# A minibinder for a bacterial Peptidase A2 domain-containing protein

Target, from a bacterial Peptidase A2 domain-containing protein: MAIDLRVVHGLPIVCIDVIFSGRQLHLENVLLDTGSAGTILDADKVAEIGVRPEGTDRTAIIHGVGGTEIVFTKWFDAVVLGDWTVSECKIEIGAMDYGIEIDGILGFDFIRTAGLIIDSNKMQVYATH

Starting minibinder: PPKRNSGLSPELEEKIIKAFEEKLRRKKIYGSELLSIELDFIQGEFSVVIVEYRAIYEGERRIAAVPVIVLPEKKIFRVLLAELFKEN

In silico complex, binder last:
């Protein structure tokens, strides 16, 4: 039902699991960011389950609070947040060398698709559907 | 010296090595030895270069290979540190 929302360095943090080519990885320090249009995972972390740039991958230049970054896109089998699963996700992968330790950013694309409610008063995240 | 049949200019190789060494330092990996730098592929304005290195992990000498995303026009050198030291 609801999952815990932690505050780390003043930022709202959750845990997720990701599944890539049948391999699962748990990510502890993922930022929920309604100000981001897309979802990005840390390249070093997802390399653990075989995610690497390939010549056929789409790439993009993104602009965020940490400046300009190059990302490559991969298809994940799923992203799991508590009881909620988003299947067959296109996810951008890039370096997270911003001076704080985060494993990724769940952007508005994921938040909207999963139908999440972020309750900052109760420090919880849950879906309405 | 490392094998240098990379197709990269010496100046570009130096920048890649510097970014690689800085990433290892930030991740507190010490005592590494660079073995090779080789171009993996080019896609548009960026390239991926594989850096092979030796280090000691859990008391054993290990060889690992990591990709580096290189976009020299934007001065971007992103080392994607492999998980070999976390999983082995």
């Amino acid at each position: 039902m609801a999952i815990d929302l932690r505050v780390v360095h003043g930022l709202p943090i959750v845990c997720i699991d990701v599944i890539f080519s049948g391999r699962q990885l748990h990510l502890e320090n993922v930022l929920l960011d309604t100000g981001s249009a897309g979802t990005i995972l840390d390249a070093d972390k997802v390399a653990e389950i075989g995610v690497r740039p390939e010549g056929t991958d789409r790439t993009a230049i993104i602009h965020g609070v940490g400046g300009t970054e190059i990302v490559f896109t991969k298809w994940f089998d799923a992203v799991v947040l508590g009881d909620w699963t988003v299947s067959e996700c296109k996810i951008e992968i890039g370096a997270m060398d911003y001076g704080i330790e985060i494993d990724g950013i769940l952007g508005f694309d994921f938040i909207r698709t999963a139908g999440l409610i972020i309750d900052s008063n109760k420090m919880q995240v849950y879906a309405t559907h | 010296p490392p094998k240098r049949n990379s197709g990269l200019s010496p100046e570009l190789e130096e920048k890649i090595i510097k970014a690689f060494e800085e990433k290892l330092r930030r991740k507190k990996i010490y005592g590494s030895e660079l073995l090779s730098i080789e171009l993996d592929f080019i896609q548009g304005e960026f390239s991926v270069v594989i850096v092979e290195y030796r280090a000691i992990y859990e008391g054993e000498r290990r060889i690992a290979a990591v990709p580096v995303i290189v976009l020299p026009e934007k001065k971007i050198f992103r080392v994607l540190l492999a998980e070999l030291f976390k999983e082995n």

Every structure was computed rather than measured, as was every effect, which came from comparing predicted interfaces.

## Phe41Ile

Phe41Ile was predicted to render the binder less potent than its parent, the starting design. On the binder's second strand, Phe41 had rested against the target loop of Pro53, Glu54 and Gly55. No reliable pose emerged with isoleucine, whose smaller, branched side chain may have covered that loop less well than a flat ring. Phe41 was kept.

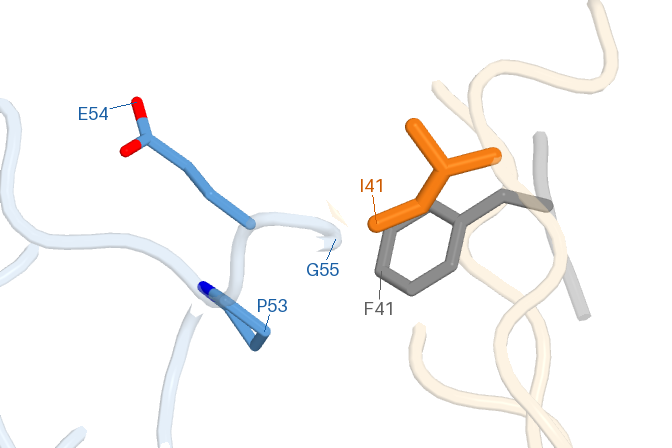
Phe41Ile, with the old side chain in gray, the new one in orange, and target Pro53, Glu54 and Gly55 in blue. These views use one predicted model apiece and draw its polar contacts as dashes; the discussion ignores those that don't recur across predictions.

## Lys23Arg/Leu80Gln

With Lys23Arg/Leu80Gln, the variant ranked alongside the parent in predicted binding and was not adopted. In the binder's first helix, Lys23 had formed salt bridges with target Asp44 and Asp97; arginine held only the first. On the fifth strand, Leu80 had packed against target Ala43, Pro53 and Phe72. Glutamine gave up Pro53 but hydrogen-bonded to the target backbone at Ala43 and Val51, perhaps offsetting the cost of burying a polar group.

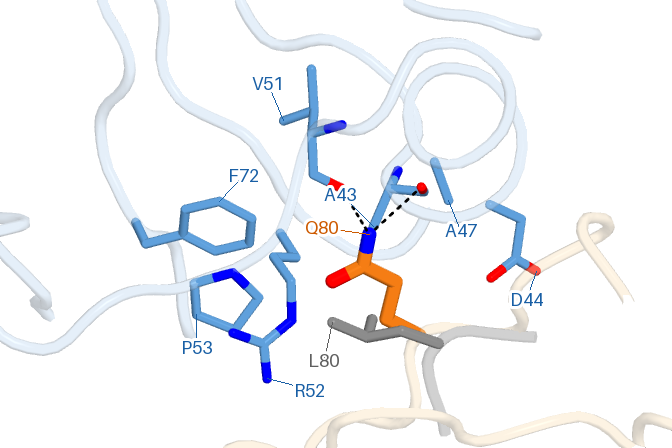
Leu80Gln among target residues including Ala43, Val51, Pro53 and Phe72.

## Val79Asn/Leu80Arg

With Val79Asn/Leu80Arg, computed binding came out weaker than for the parent, which was retained. Binder Val79 had only grazed target Asp44, whereas its neighbor Leu80 occupied a nonpolar patch. The variant could not be placed with confidence. A charge in that patch may have been costly, but so may the loss of valine, which favors strands.

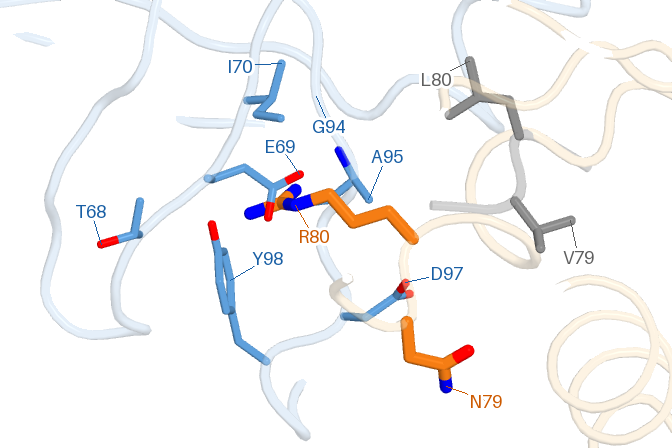
Val79Asn/Leu80Arg laid onto the parent's pose, near target Glu69, Ile70, Gly94 and Ala95.

## Ala82Tyr

Ala82Tyr was predicted to be neutral for binding relative to the parent. Ala82, on the binder's fifth strand, had no steady partner, and tyrosine reached target Ala47. Elsewhere, binder Asp40 paired with target Arg52 and binder Ile76 met target Thr68, but binder Ile69 left target Phe72. The changes seemed to cancel, and alanine stayed.

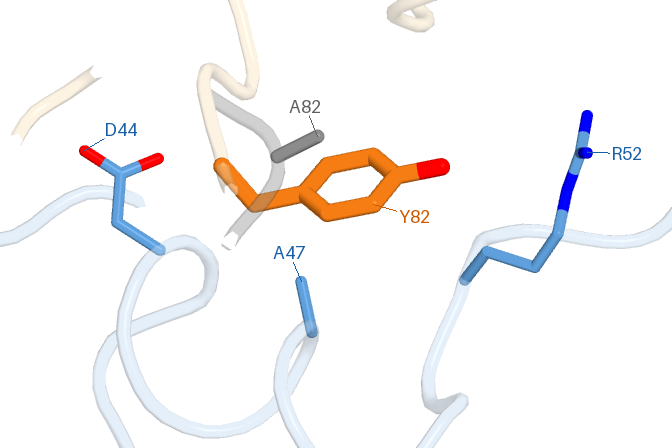
Ala82Tyr beside target Asp44, Ala47 and Arg52.

## Lys23Tyr/Glu83Arg

Lys23Tyr/Glu83Arg left the binder neither more nor less potent in the prediction, and the parent stood. Tyrosine surrendered both salt bridges of Lys23 and merely brushed target Asp44. Binder position 83, on the fifth strand, lacked a steady contact before and after. Some packing on target Pro53 and Phe72 also disappeared, so the contacts did not explain the even result.

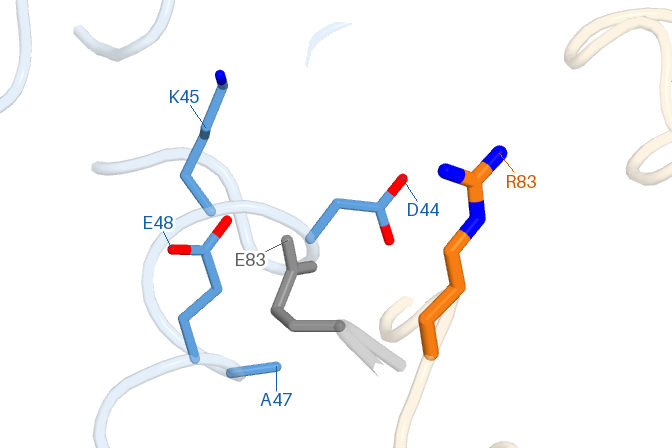
Glu83Arg with target Asp44, Lys45, Ala47 and Glu48.

## Leu80Lys/Leu81Met

With Leu80Lys/Leu81Met, the variant was expected to rank below the parent as a binder and was dropped. Binder Leu80 had supplied nonpolar packing, and Leu81 a backbone hydrogen bond to target Asp44; the variant had no dependable pose. Lysine, like arginine, may have been unwelcome at position 80, although its effect could not be separated from that of methionine.

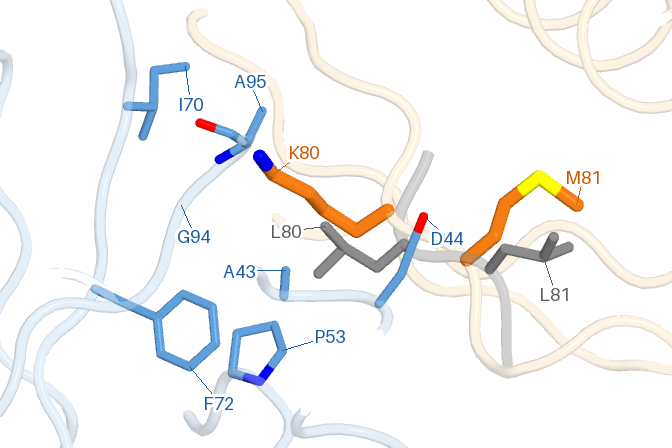
Leu80Lys/Leu81Met near target Ala43, Asp44, Pro53 and Phe72.

## Gln43Ser

With Gln43Ser, modelled binding came out about equal to the parent's. From the binder's second strand, Gln43 had hydrogen-bonded to the target backbone at Gly55 and Asp57, while the shorter serine scarcely reached target Asp57 and Thr59. Those bonds may have been worth little, since water can satisfy the same groups. Glutamine was retained.

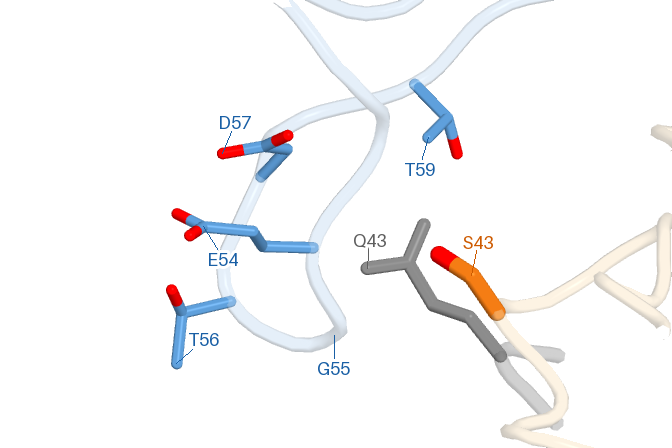
Gln43Ser opposite target Gly55, Asp57 and Thr59.

## Leu71Asn/Glu83Asn

Leu71Asn/Glu83Asn was computed to be neutral for binding and was not carried forward. On the binder's fourth strand, Leu71 had leaned on target Ile70, whereas Asn71 only skimmed target Ile61. Asn83 made a faint new contact with target Glu48. Binder Asp40 gained a salt bridge to target Arg52, and binder Ile69 reached target Pro53, possibly compensating for the lost packing.

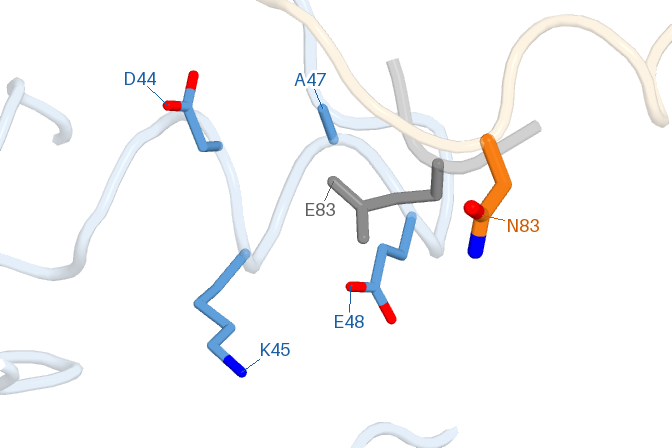
Glu83Asn alongside target Asp44, Lys45, Ala47 and Glu48.

## Lys23Ala

Lys23Ala was predicted to make the binder less potent, so lysine remained. The swap removed the charge that had paired with target Asp44 and Asp97, and no convincing pose was found. Charge alone was a poor explanation, because the variant carrying tyrosine here had held level. A large side chain may have mattered more, though that variant also carried a second swap.

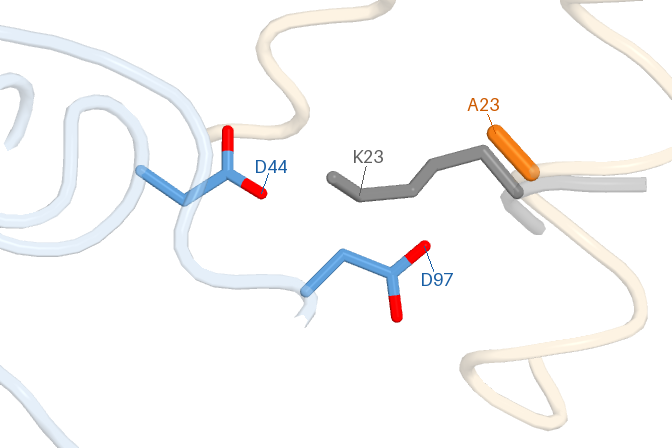
Lys23Ala facing target Asp44 and Asp97.

## Glu83Lys

With Glu83Lys, the binder's predicted rank was level with the parent's, and the swap was set aside. Binder Glu83 had no steady contact to lose, which could account for the tolerance of a reversed charge. The variant's pose was uncertain, however, so this reading remained tentative.

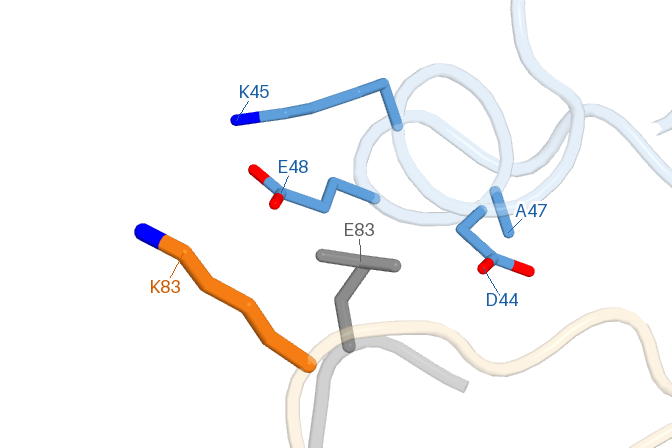
Glu83Lys near target Asp44, Lys45, Ala47 and Glu48.

## Ile69Phe

With Ile69Phe, predicted binding came out much the same as for the parent. Ile69, on the binder's fourth strand, had touched target Phe72. The larger ring also reached target Pro53 and Ile70, and binder Leu80 picked up target Ala95. The site apparently had room for an aromatic group without rewarding it, and isoleucine was kept.

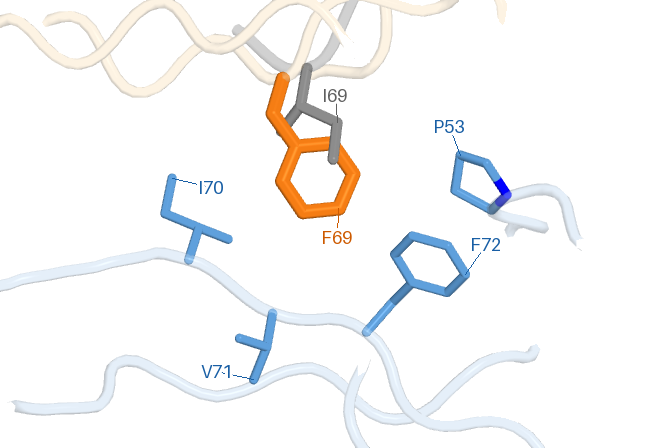
Ile69Phe against target Pro53, Ile70, Val71 and Phe72.

## Glu83Asp

Glu83Asp was expected to be neutral for binding, and the parent was unchanged. Where glutamate had no steady partner, aspartate sat close to the like charge of target Glu48, while binder Ile69 gained packing on target Pro53. Any repulsion was presumably mild or offset.

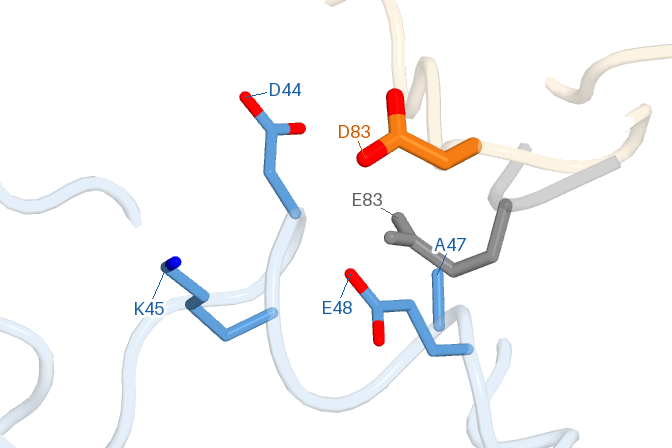
Glu83Asp beside target Asp44, Lys45, Ala47 and Glu48.

## Pro67Tyr

Pro67Tyr rendered the binder far more potent in the prediction, and this variant became the parent. On the binder's fourth strand, proline had touched only target Pro53; tyrosine lay against both Arg52 and Pro53. An aromatic ring offers a broad face to arginine and proline, and replacing proline also restores a backbone NH to the strand. Either could have contributed.

The surrounding contacts shifted too. Binder Ile69 moved from target Phe72 to Thr59, binder Leu80 exchanged target Pro53 for Gly94, and binder Leu81 met target Ala43. Binder Lys23 lost its salt bridge to target Asp44.

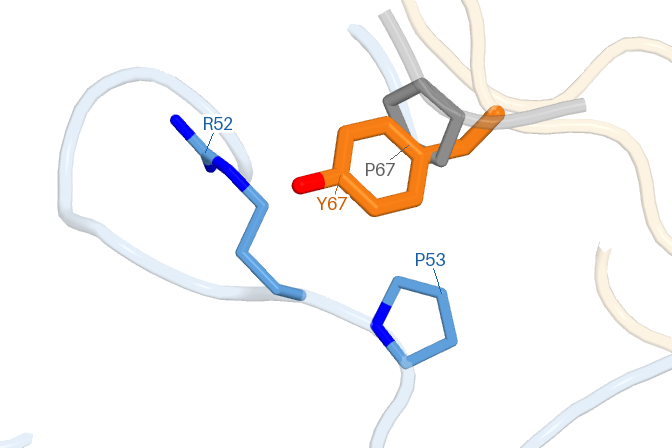
Pro67Tyr with target Arg52 and Pro53.

## Glu73Lys

With Glu73Lys, the variant was predicted to rank alongside its Tyr67 parent and was not retained. Position 73 lay in a binder loop, where neither side chain made steady contact with the target. Its charge was probably too remote to matter.

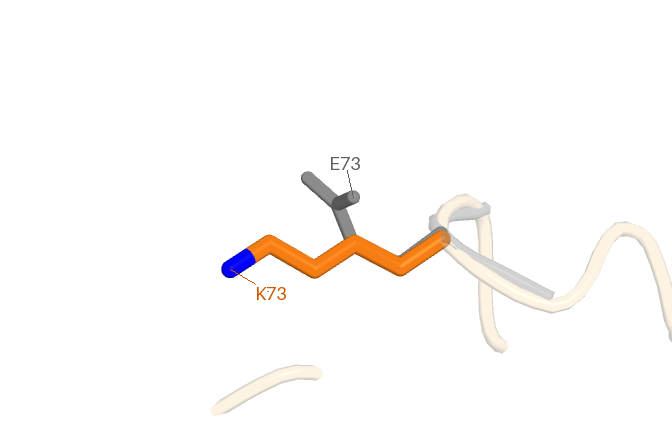
Glu73Lys, with no target residue close enough to be drawn.

## Leu80Arg

With Leu80Arg, computed binding came out far weaker than for the parent. Leu80 had nestled against target Ala43, Phe72 and Gly94, with a hydrogen bond between its backbone and that of target Asp44. Arginine kept only Ala43 of these, adding target Ala95 and a salt bridge to target Glu69. Further salt bridges appeared elsewhere, while binder Lys27, Ile69 and Leu81 lost packing. The new ion pairs apparently could not repay the loss of a close nonpolar fit, and leucine stayed.

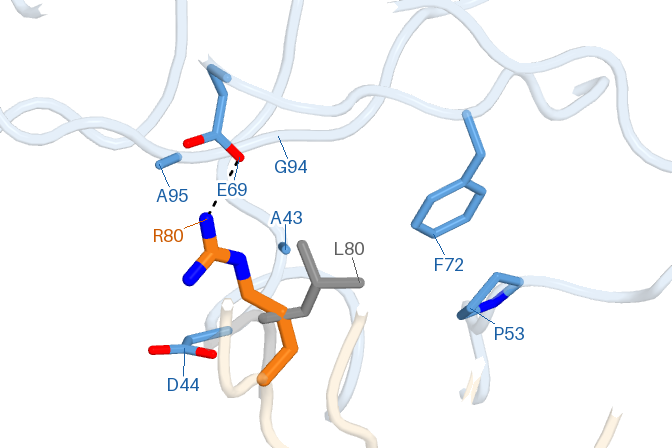
Leu80Arg amid target Ala43, Asp44, Glu69, Phe72, Gly94 and Ala95.

## Asp40Leu/Glu83Tyr

Asp40Leu/Glu83Tyr was predicted to be detrimental to binding and was discarded. Position 40, on the binder's second strand, only grazed target Pro53 with either side chain. In this parent, however, binder Glu83 had packed against target Arg52 and formed a salt bridge with it, and tyrosine made no steady contact. Binder Gln43 and Ile69 also lost contacts with target Thr59, despite gains elsewhere. The broken salt bridge was a plausible cause, though neither swap was tested alone.

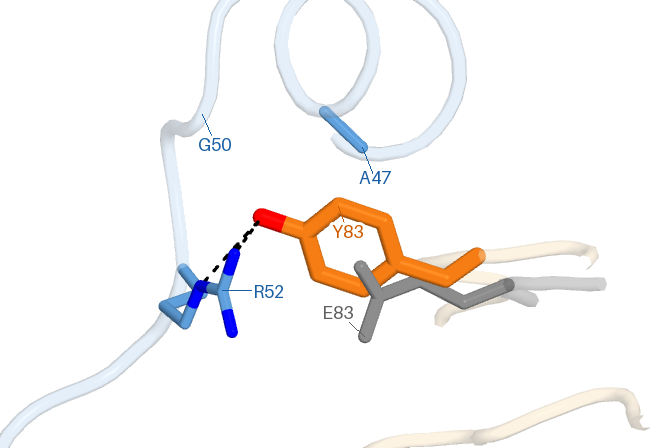
Glu83Tyr near target Ala47, Gly50 and Arg52.

## Phe46Asn/Leu71Asn

Phe46Asn/Leu71Asn was predicted to render the binder more potent, and both swaps passed into the new parent. On the binder's third strand, Phe46 had spread over target Thr59, Ala60, Ile61 and Ile70. Asparagine touched only Thr59 but added a hydrogen bond to it. Binder position 71 lay against target Ile61 before and after.

Nearby, binder Gln43 gained packing on target Arg58 and a backbone hydrogen bond to Thr59, and binder Lys74 reached target Ile61. Small polar side chains may have allowed closer pairing with this target strand, but the credit belonged to the two swaps together.

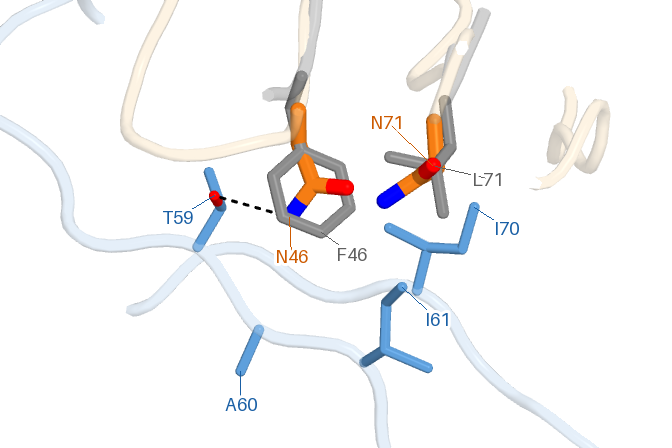
Phe46Asn/Leu71Asn along target Thr59, Ala60, Ile61 and Ile70.

## Phe41Ser/Arg78Lys

With Phe41Ser/Arg78Lys, the variant ranked far below the parent in predicted binding and was not kept. Serine hardly touched the target loop that Phe41 had covered. On the binder's fifth strand, Lys78 preserved arginine's hydrogen bond to the backbone of target Thr68 and its packing on Ile70, but met target Glu69 without the salt bridge. Binder Gln43 also lost hydrogen bonds to target Thr59, and binder Leu80 left target Ala43. A penalty for removing the ring would fit Phe41Ile, although either swap could have contributed.

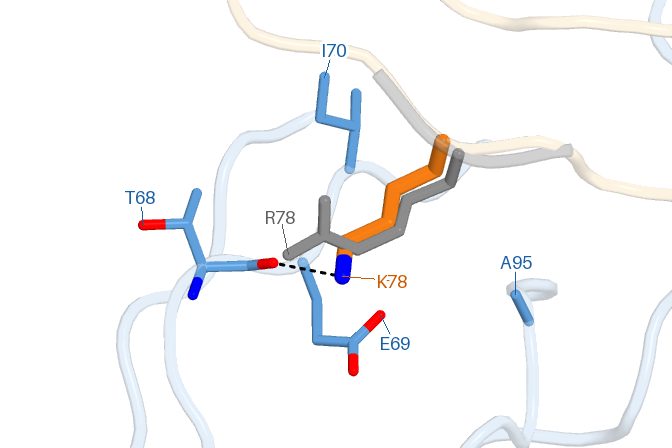
Arg78Lys beside target Thr68, Glu69, Ile70 and Ala95.

## The final design and what the target favored

The best design carried Phe46Asn/Pro67Tyr/Leu71Asn. Its interface was confidently modelled, and its predicted binding was far better than that of the starting design.

Final minibinder: PPKRNSGLSPELEEKIIKAFEEKLRRKKIYGSELLSIELDFIQGENSVVIVEYRAIYEGERRIAAVYVIVNPEKKIFRVLLAELFKEN

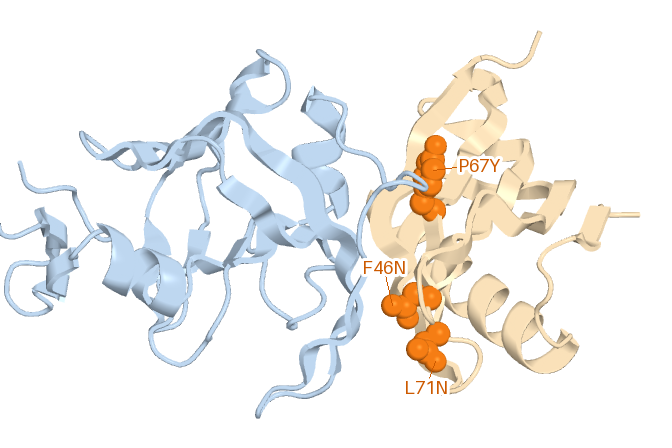
The whole final complex, with the target in pale blue, the binder in pale orange and the side chains that differ from the start as orange spheres.

The predictions favored aromatic cover for the target loop from Arg52 to Gly55, supplied by binder Tyr67 and Phe41, and an uncharged side chain at binder position 80, where leucine met target Ala43, Phe72 and Gly94. Along target Thr59 to Ile61, they preferred the binder pair Asn46 and Asn71 to larger nonpolar residues, with binder Gln43 adding hydrogen bonds. Around these contacts, the final model matched charges: binder Lys23 and Lys27 with target Asp44, binder Arg78 with target Glu69, and binder Glu83 with target Arg52.

The predictions argued against a positive charge at binder position 80, removal of the ring at 41 and truncation to alanine at 23. Extra aromatic bulk at 69 or 82 and a reversed charge at 73 brought no computed benefit. Position 83 tolerated several side chains while it had no partner, but once it engaged target Arg52, the predictions favored the design that kept glutamate.